A binder for this glutaredoxin from Bacillota faces a mixed surface. Leucine, isoleucine and valine side chains, spread over helix and loops, lie among charged residues and exposed backbone. The problem is to cover the greasy parts while leaving the polar groups with either water or a partner.

Target sequence: MKIYGTMLCKDCVAFCAALDQAGVPYTFLSITEDLQNLKDFLRLRDGDPAFAAVRAEGRIGVPYTVLEDGAATLDWEMLLPREARDEKAD

Starting minibinder, 87 residues: SSEARRAREAINKARKILKKFFDEGDAEEARRKLLELYEEYGMKEDLKEVLEIRKEMGFGPKAFVVLLGLGVVAAAKKIIKEMEAAE

The predicted pose of the binder on its target:
């Protein structure tokens, strides 16, 4: 699991914290610390129809998660283990 | 070293501007403040590189803010690395 984002973004911080607590492995790719990560993120973003709504709303679109099969999503909460979602919902 | 301390100041200022941008979404304020850092810290050559990248990749105004902030941090880290290597 690859996550494009920045620790300057609250959602990215929350996502990584939840994954750490659940023991889910991931690679965090900071777009504010590494130029290649920013370039790679923007290529993915520009080619992804899901980003049309993000662009219309004027947001960057982080965290952006790429699964090992190449599927990508902006819906980071759905990637949390069910136990973590149920616990946070309470 | 005074140069390393000043470079760390530039990093801190850039990150503060970026955090406010991520919190508030004001791309024009962030762009203006980040561009001021390039002049304040003598990073005009690094700005030229950033502008070349923008032309190449078609950055919109919000993505450009992120690129500008990254450019300041990268330039400053290079200075810090050079100063520490000279120790």
């Amino acid at each position: 699991m690859k996550i494009y984002g920045t620790m300057l973004c609250k959602d990215c911080v929350a996502f990584c914290a939840a994954l750490d607590q659940a023991g889910v492995p991931y690679t965090f790719l900071s777009i504010t610390e590494d130029l290649q990560n920013l370039k790679d993120f923007l290529r993915l973003r520009d080619g992804d129809p899901a980003f049309a709504a993000v662009r219309a709303e004027g947001r960057i679109g982080v965290p952006y998660t790429v699964l090992e099969d190449g599927a990508a999503t902006l819906d980071w909460e759905m990637l949390l283990p069910r136990e973590a979602r149920d616990e946070k919902a309470d | 070293s005074s140069e390393a301390r000043r470079a760390r100041e530039a990093i801190n200022k850039a990150r503060k501007i970026l955090k406010k941008f991520f919190d508030e979404g004001d791309a024009e304020e962030a762009r203006r403040k980040l561009l001021e850092l390039y002049e304040e810290y003598g990073m005009k050559e690094d700005l030229k590189e950033v502008l070349e990248i923008r032309k190449e990749m078609g950055f919109g105004p919000k993505a450009f803010v992120v690129l500008l902030g990254l450019g300041v941090v990268a330039a400053a880290k290079k200075i810090i690395k050079e100063m520490e290597a000279a120790e």

The binder meets the target through helices 1, 3 and 4 and the loop before helix 4. All mutations are in the binder, and each variant is made from the running best and compared with it. The structures and outcomes reflect a computational model's view of the interface, and none comes from an experiment.

## Variant 1: L67M

L67M ranks far worse than the starting design. In helix 4, L67 rests against target L38, whereas with methionine the binder cannot be placed reliably. Both side chains are nonpolar, so leucine's branched shape may be what matters.

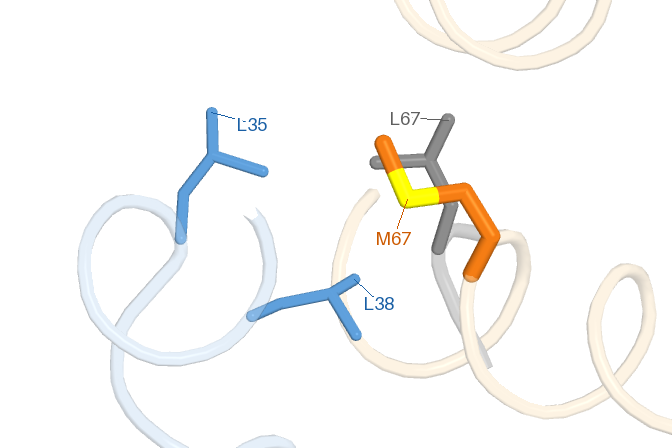
L67M beside target L35 and L38, with the old side chain in gray, the new one in orange and target residues in blue. Here and below, any dashes link polar atoms that lie close in one sampled model; a bond that most other predictions lack is treated as absent in the text.

## Variant 2: F22H and M57Y

With F22H and M57Y, predicted binding is much weaker. F22 in helix 1 covers target T6, C9 and I60, and M57 in helix 3 lies along target K39. No dependable complex emerges. Either a more polar ring at 22 or a bulkier, stiffer residue at 57 could be responsible.

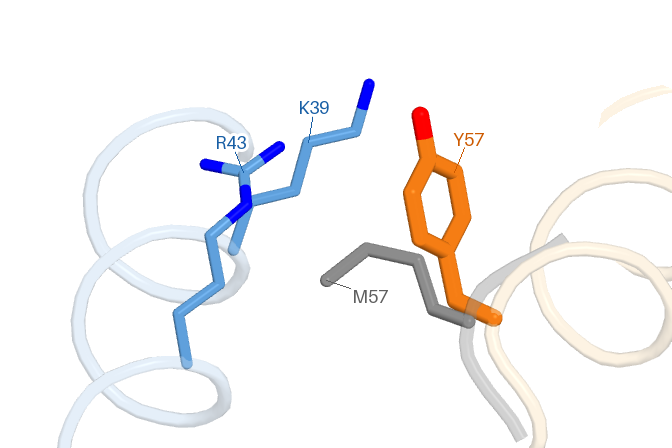
M57Y laid onto the earlier design's pose, near target K39 and R43.

## Variant 3: V66F

V66F is predicted to be very damaging. The helix 4 valine nestles against target I31 and L38, and replacing it leaves the binding mode uncertain. A phenyl ring is probably too large for this hydrophobic spot.

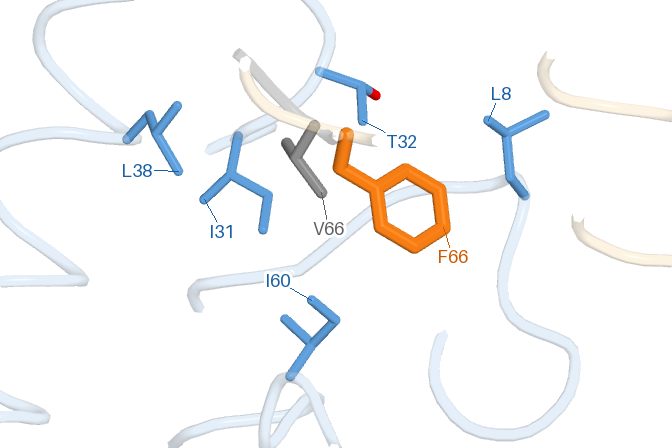
V66F among target L8, I31, T32, L38 and I60.

## Variant 4: L70F

L70F is computed to be unfavorable. From helix 4, leucine reaches target T32, E33, D34, L35 and L38. Phenylalanine keeps the middle three but loses T32 and L38, suggesting that a flat ring follows this surface less well.

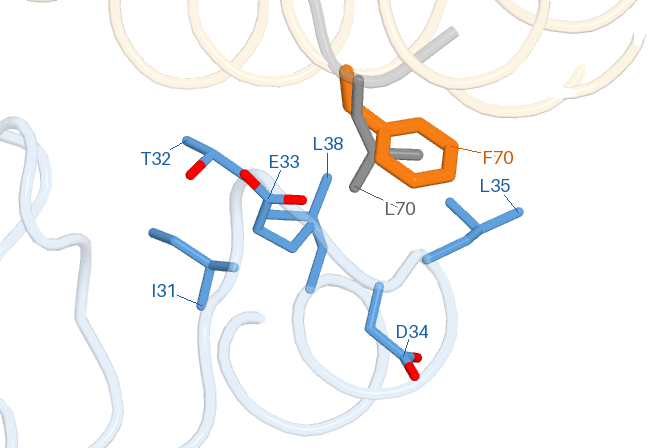
L70F with target I31 through L35 and L38.

## Variant 5: F22Q and L70I

Together, F22Q and L70I are expected to reduce affinity sharply. The aromatic cover over target T6, C9 and I60 is removed, and the side chain facing target T32 through L35 now branches nearer the backbone. The modelled complex is too uncertain to show new contacts, and the two effects cannot be separated.

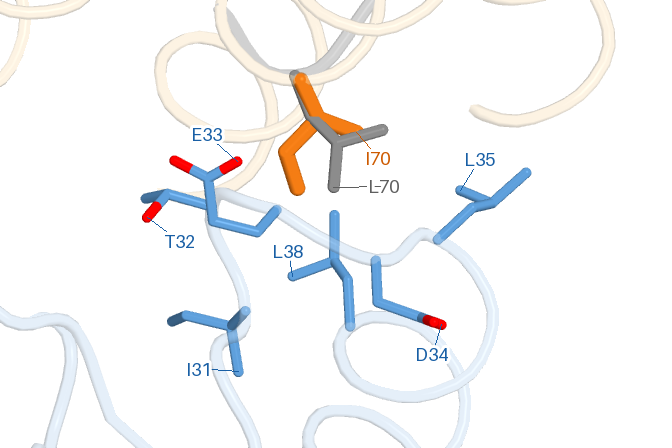
L70I laid onto the earlier design's pose, with target I31 through L35 and L38.

## Variant 6: F22Y and L67Q

The pair F22Y and L67Q ranks far worse, with no trustworthy placement on the target. One adds a hydroxyl to the ring facing target C9 and I60, and the other puts an amide where leucine meets target L38. Burying either polar group without a partner could be costly.

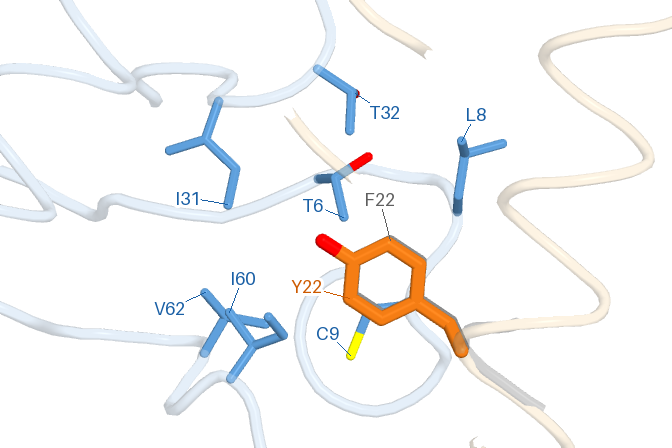
F22Y laid onto the earlier design's pose, with target residues including T6, C9, I60 and V62.

## Variant 7: L67W and L70Q

Predicted binding is weaker with L67W and L70Q. Both original leucines touch target L38, and L70 also spans target T32 through L35. Their replacements cannot be located with confidence, so added bulk at 67 and added polarity at 70 both remain possible causes.

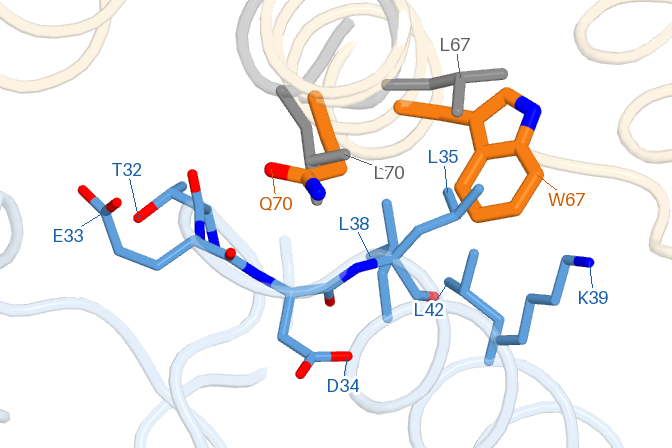
L67W and L70Q with target T32 through L35, L38, K39 and L42.

## Variant 8: R15E and K19N

Combining R15E with K19N is computed to be highly unfavorable. In helix 1, R15 forms a salt bridge with target E33, while K19 only grazes target L8 and K10. The variant has no settled binding mode. Repulsion between the two glutamates is a plausible reason, though R15E is not tested alone.

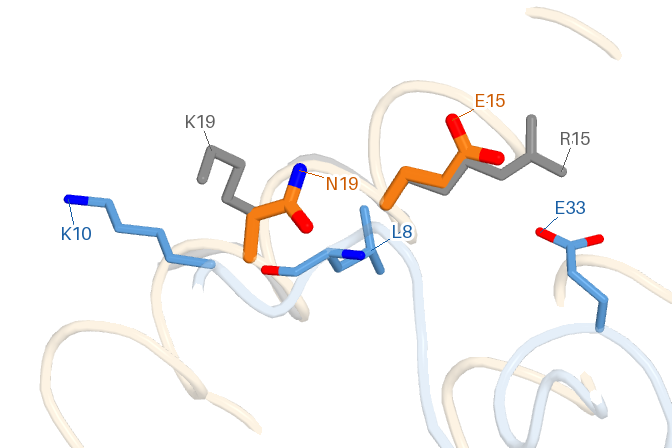
R15E and K19N laid onto the earlier design's pose, near target L8, K10 and E33.

## Variant 9: I53F

I53F ranks worse. Isoleucine in helix 3 leans on target L35, but the phenylalanine variant gives no reliable geometry. The larger ring may not fit between the binder and target helices.

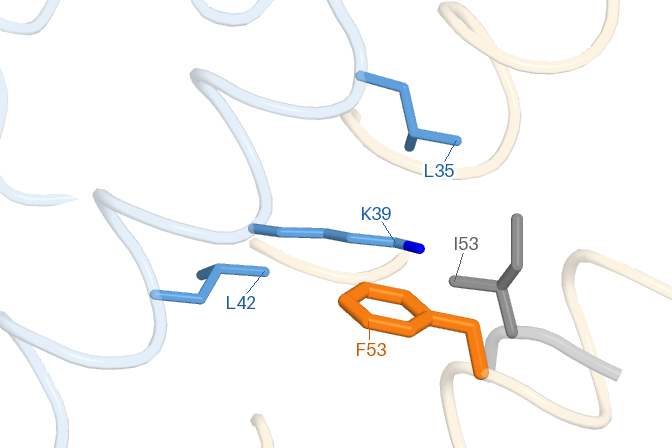
I53F with target L35, K39 and L42.

## Variant 10: D23N

D23N is expected to enhance affinity. The helix 1 aspartate hardly reaches target K10, whereas asparagine lies against it and hydrogen-bonds to the backbone of target L8 and K10. Neighboring F22 also gains contacts with target T32 and V62. Unlike a carboxylate, an amide can both donate and accept hydrogen bonds, which likely suits this exposed backbone. D23N is carried forward.

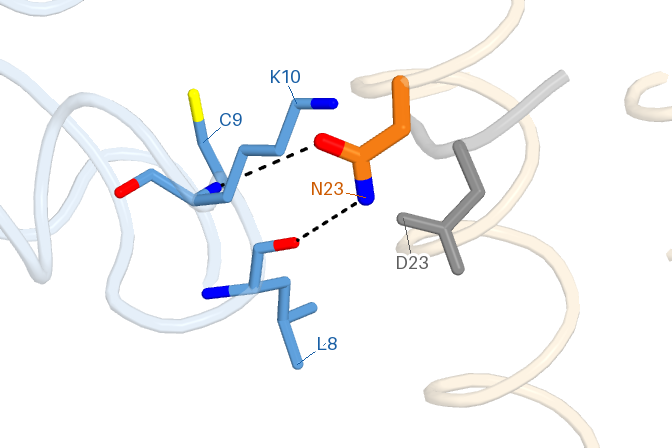
D23N with target L8, C9 and K10.

## Variant 11: L67F

On the new running best, L67F is predicted to be damaging. Here L67 only brushes target L35 and L38, and phenylalanine presses against both. However, N23 loses its hydrogen bond to target L8, and F59 loses contact with target L38. The local gain may come at the price of shifting the rest of the interface.

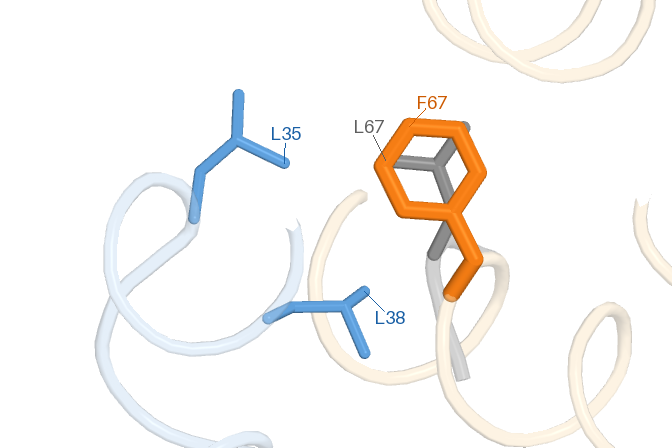
L67F with target L35 and L38.

## Variant 12: F59L

F59L is predicted to be tolerated, ranking about level with the running best. In the binder's loop, phenylalanine touches target L38 and L42, while leucine keeps only L42. The aromatic ring therefore seems dispensable. The running best stays as it is.

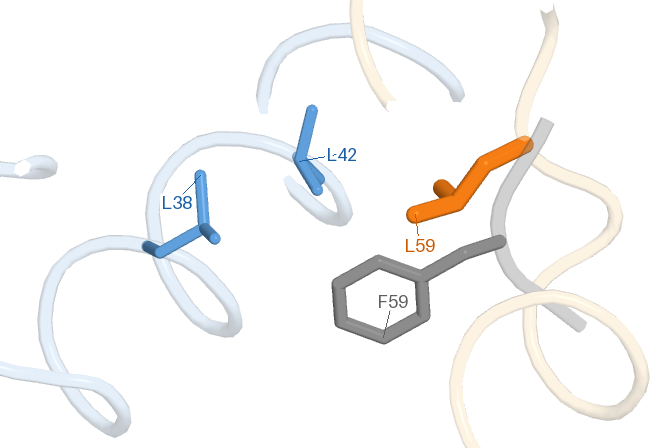
F59L with target L38 and L42.

## Variant 13: K19Q

K19Q leaves predicted binding essentially unchanged and is not kept. Either side chain lies against target L8, presumably through its methylene groups, so the charge appears unimportant. N23 loses its hydrogen bond to the backbone of target L8 without an evident penalty, which suggests that this loss alone does not explain the L67F result.

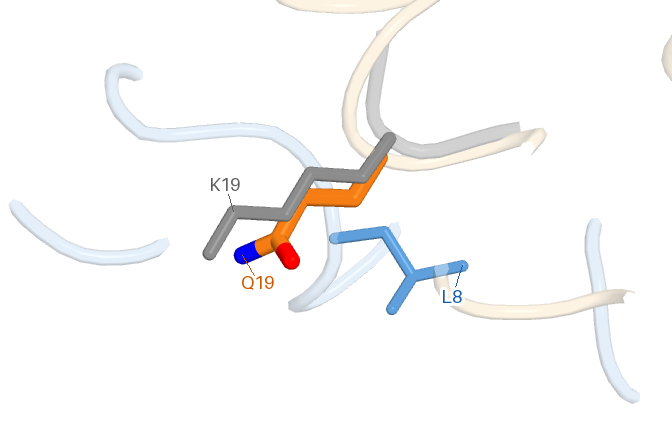
K19Q beside target L8.

## Variant 14: L67W

L67W on its own ranks far worse. Leucine's light contact with target L35 and L38 gives way to a complex that cannot be modelled confidently. With methionine and phenylalanine also unfavorable, this position seems to need a particular shape, for which extra nonpolar surface is no substitute.

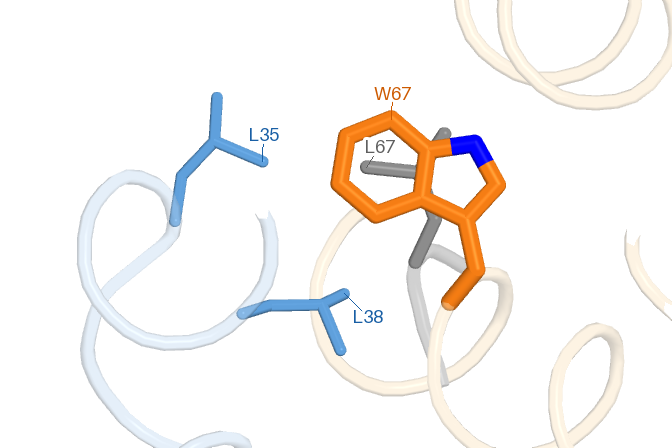
L67W with target L35 and L38.

## Variant 15: K62A

K62A is computed to be favorable. Lysine, early in helix 4, rests on target G58, whereas alanine meets target I60. Trading a long, charged chain for a methyl group may let the helix settle against this nonpolar loop residue. K62A joins D23N in the running best.

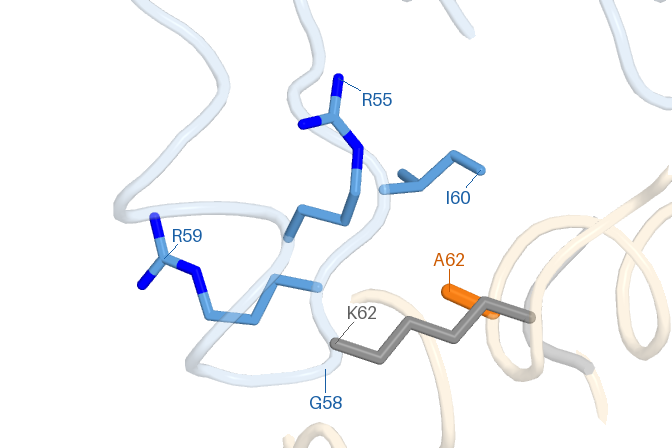
K62A with target R55, G58, R59 and I60.

## Variant 16: F21Y and V66E

A large drop in affinity is expected from F21Y with V66E. In the running best, F21 of helix 1 just skims target G58, while V66 sits among target I31, L38 and I60. The variant finds no convincing placement. Burying a carboxylate in that hydrophobic cluster is the likelier problem, but the tyrosine may contribute.

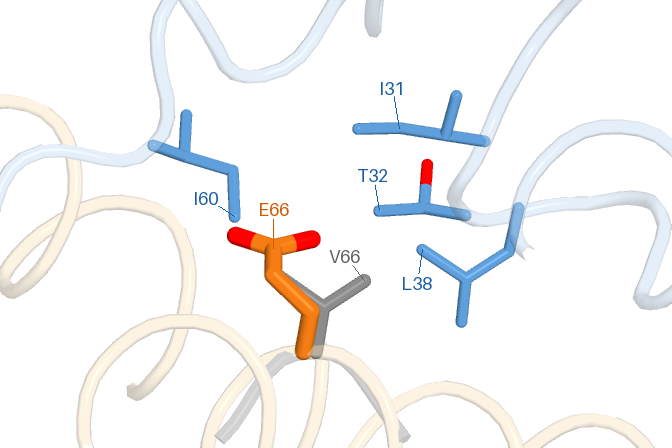
V66E with target I31, T32, L38 and I60.

## Variant 17: F59L and A74L

With F59L and A74L, predicted binding is much stronger. Position 59 keeps its contact with target L42. In helix 4, A74 has no consistent partner, and leucine there lightly touches target E33 and L35. Elsewhere, I53 gains packing against target L35 and K39, while L70 lets go of target D34.

F59L alone is neutral on an earlier background, which points toward A74L or the combination, although A74L is never isolated. Its slight contacts hardly explain so large a gain, and better seating of helix 3 may play a part. Both mutations are carried forward.

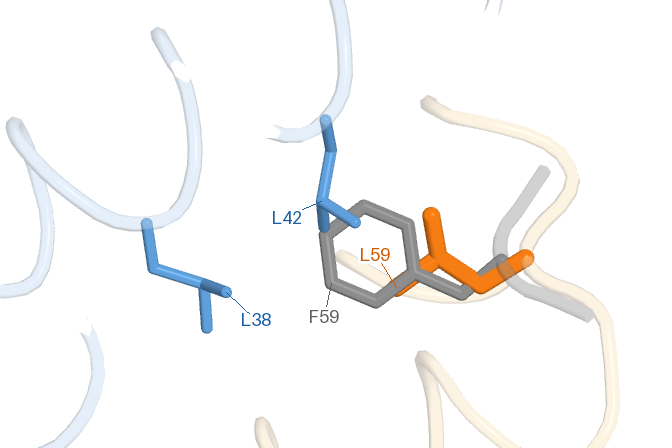
F59L beside target L38 and L42.

## Variant 18: A62H and L70M

A62H with L70M ranks far worse. Histidine gives up alanine's contact with target I60 to lie against target G58 and hydrogen-bond to its backbone. Methionine exchanges target E33 for D34. F22 gains target I31, but V66 loses it, and I53 parts from target L35 and K39. The lost packing may outweigh the new hydrogen bond, though neither mutation can be singled out.

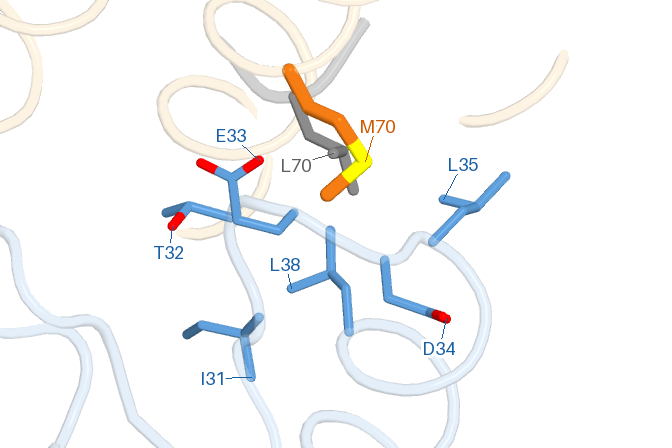
L70M with target I31 through L35 and L38.

## The final design

The best design overall is variant 17, which carries D23N, F59L, K62A and A74L. It ranks far better than the start, and its interface is predicted with confidence.

Final sequence: SSEARRAREAINKARKILKKFFNEGDAEEARRKLLELYEEYGMKEDLKEVLEIRKEMGLGPAAFVVLLGLGVVLAAKKIIKEMEAAE

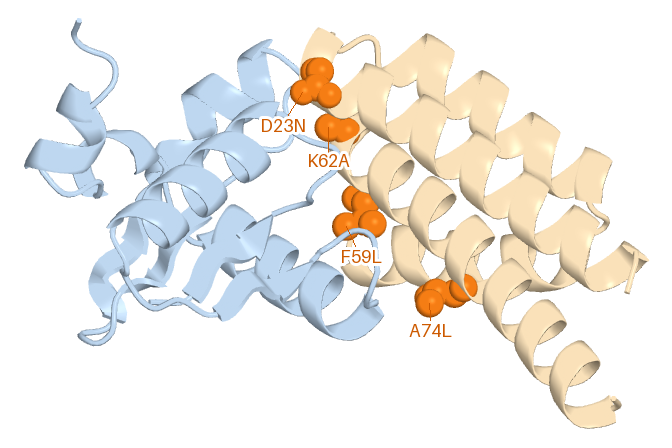
The final complex, with the target in pale blue, the binder in pale orange and side chains that differ from the start as orange spheres.

## What this target wants

The predictions favor a closely fitted aliphatic center. Binder V66 meets target I31, L38 and I60, the leucines at 67 and 70 share target L38, and I53 covers target L35 and K39. Around them, a small alanine is preferred at 62, and leucine at 74 is favored in company with leucine at 59, which rests on target L42.

On helix 1, the best-ranked design keeps phenylalanine at 22 over target T6, C9, T32, I60 and V62, and uses a neutral amide at 23 to bond with the target backbone. Binder R15 and K77 both form salt bridges with target E33, while position 19 accepts lysine or glutamine.

The predictions argue against aromatic rings at 53, 66, 67 and 70, and against methionine at 67. Evidence from paired mutations only also cautions against polar replacements at 22, 66, 67 and 70, and an acid at 15. An added contact is best judged by what happens to the packing across the whole interface.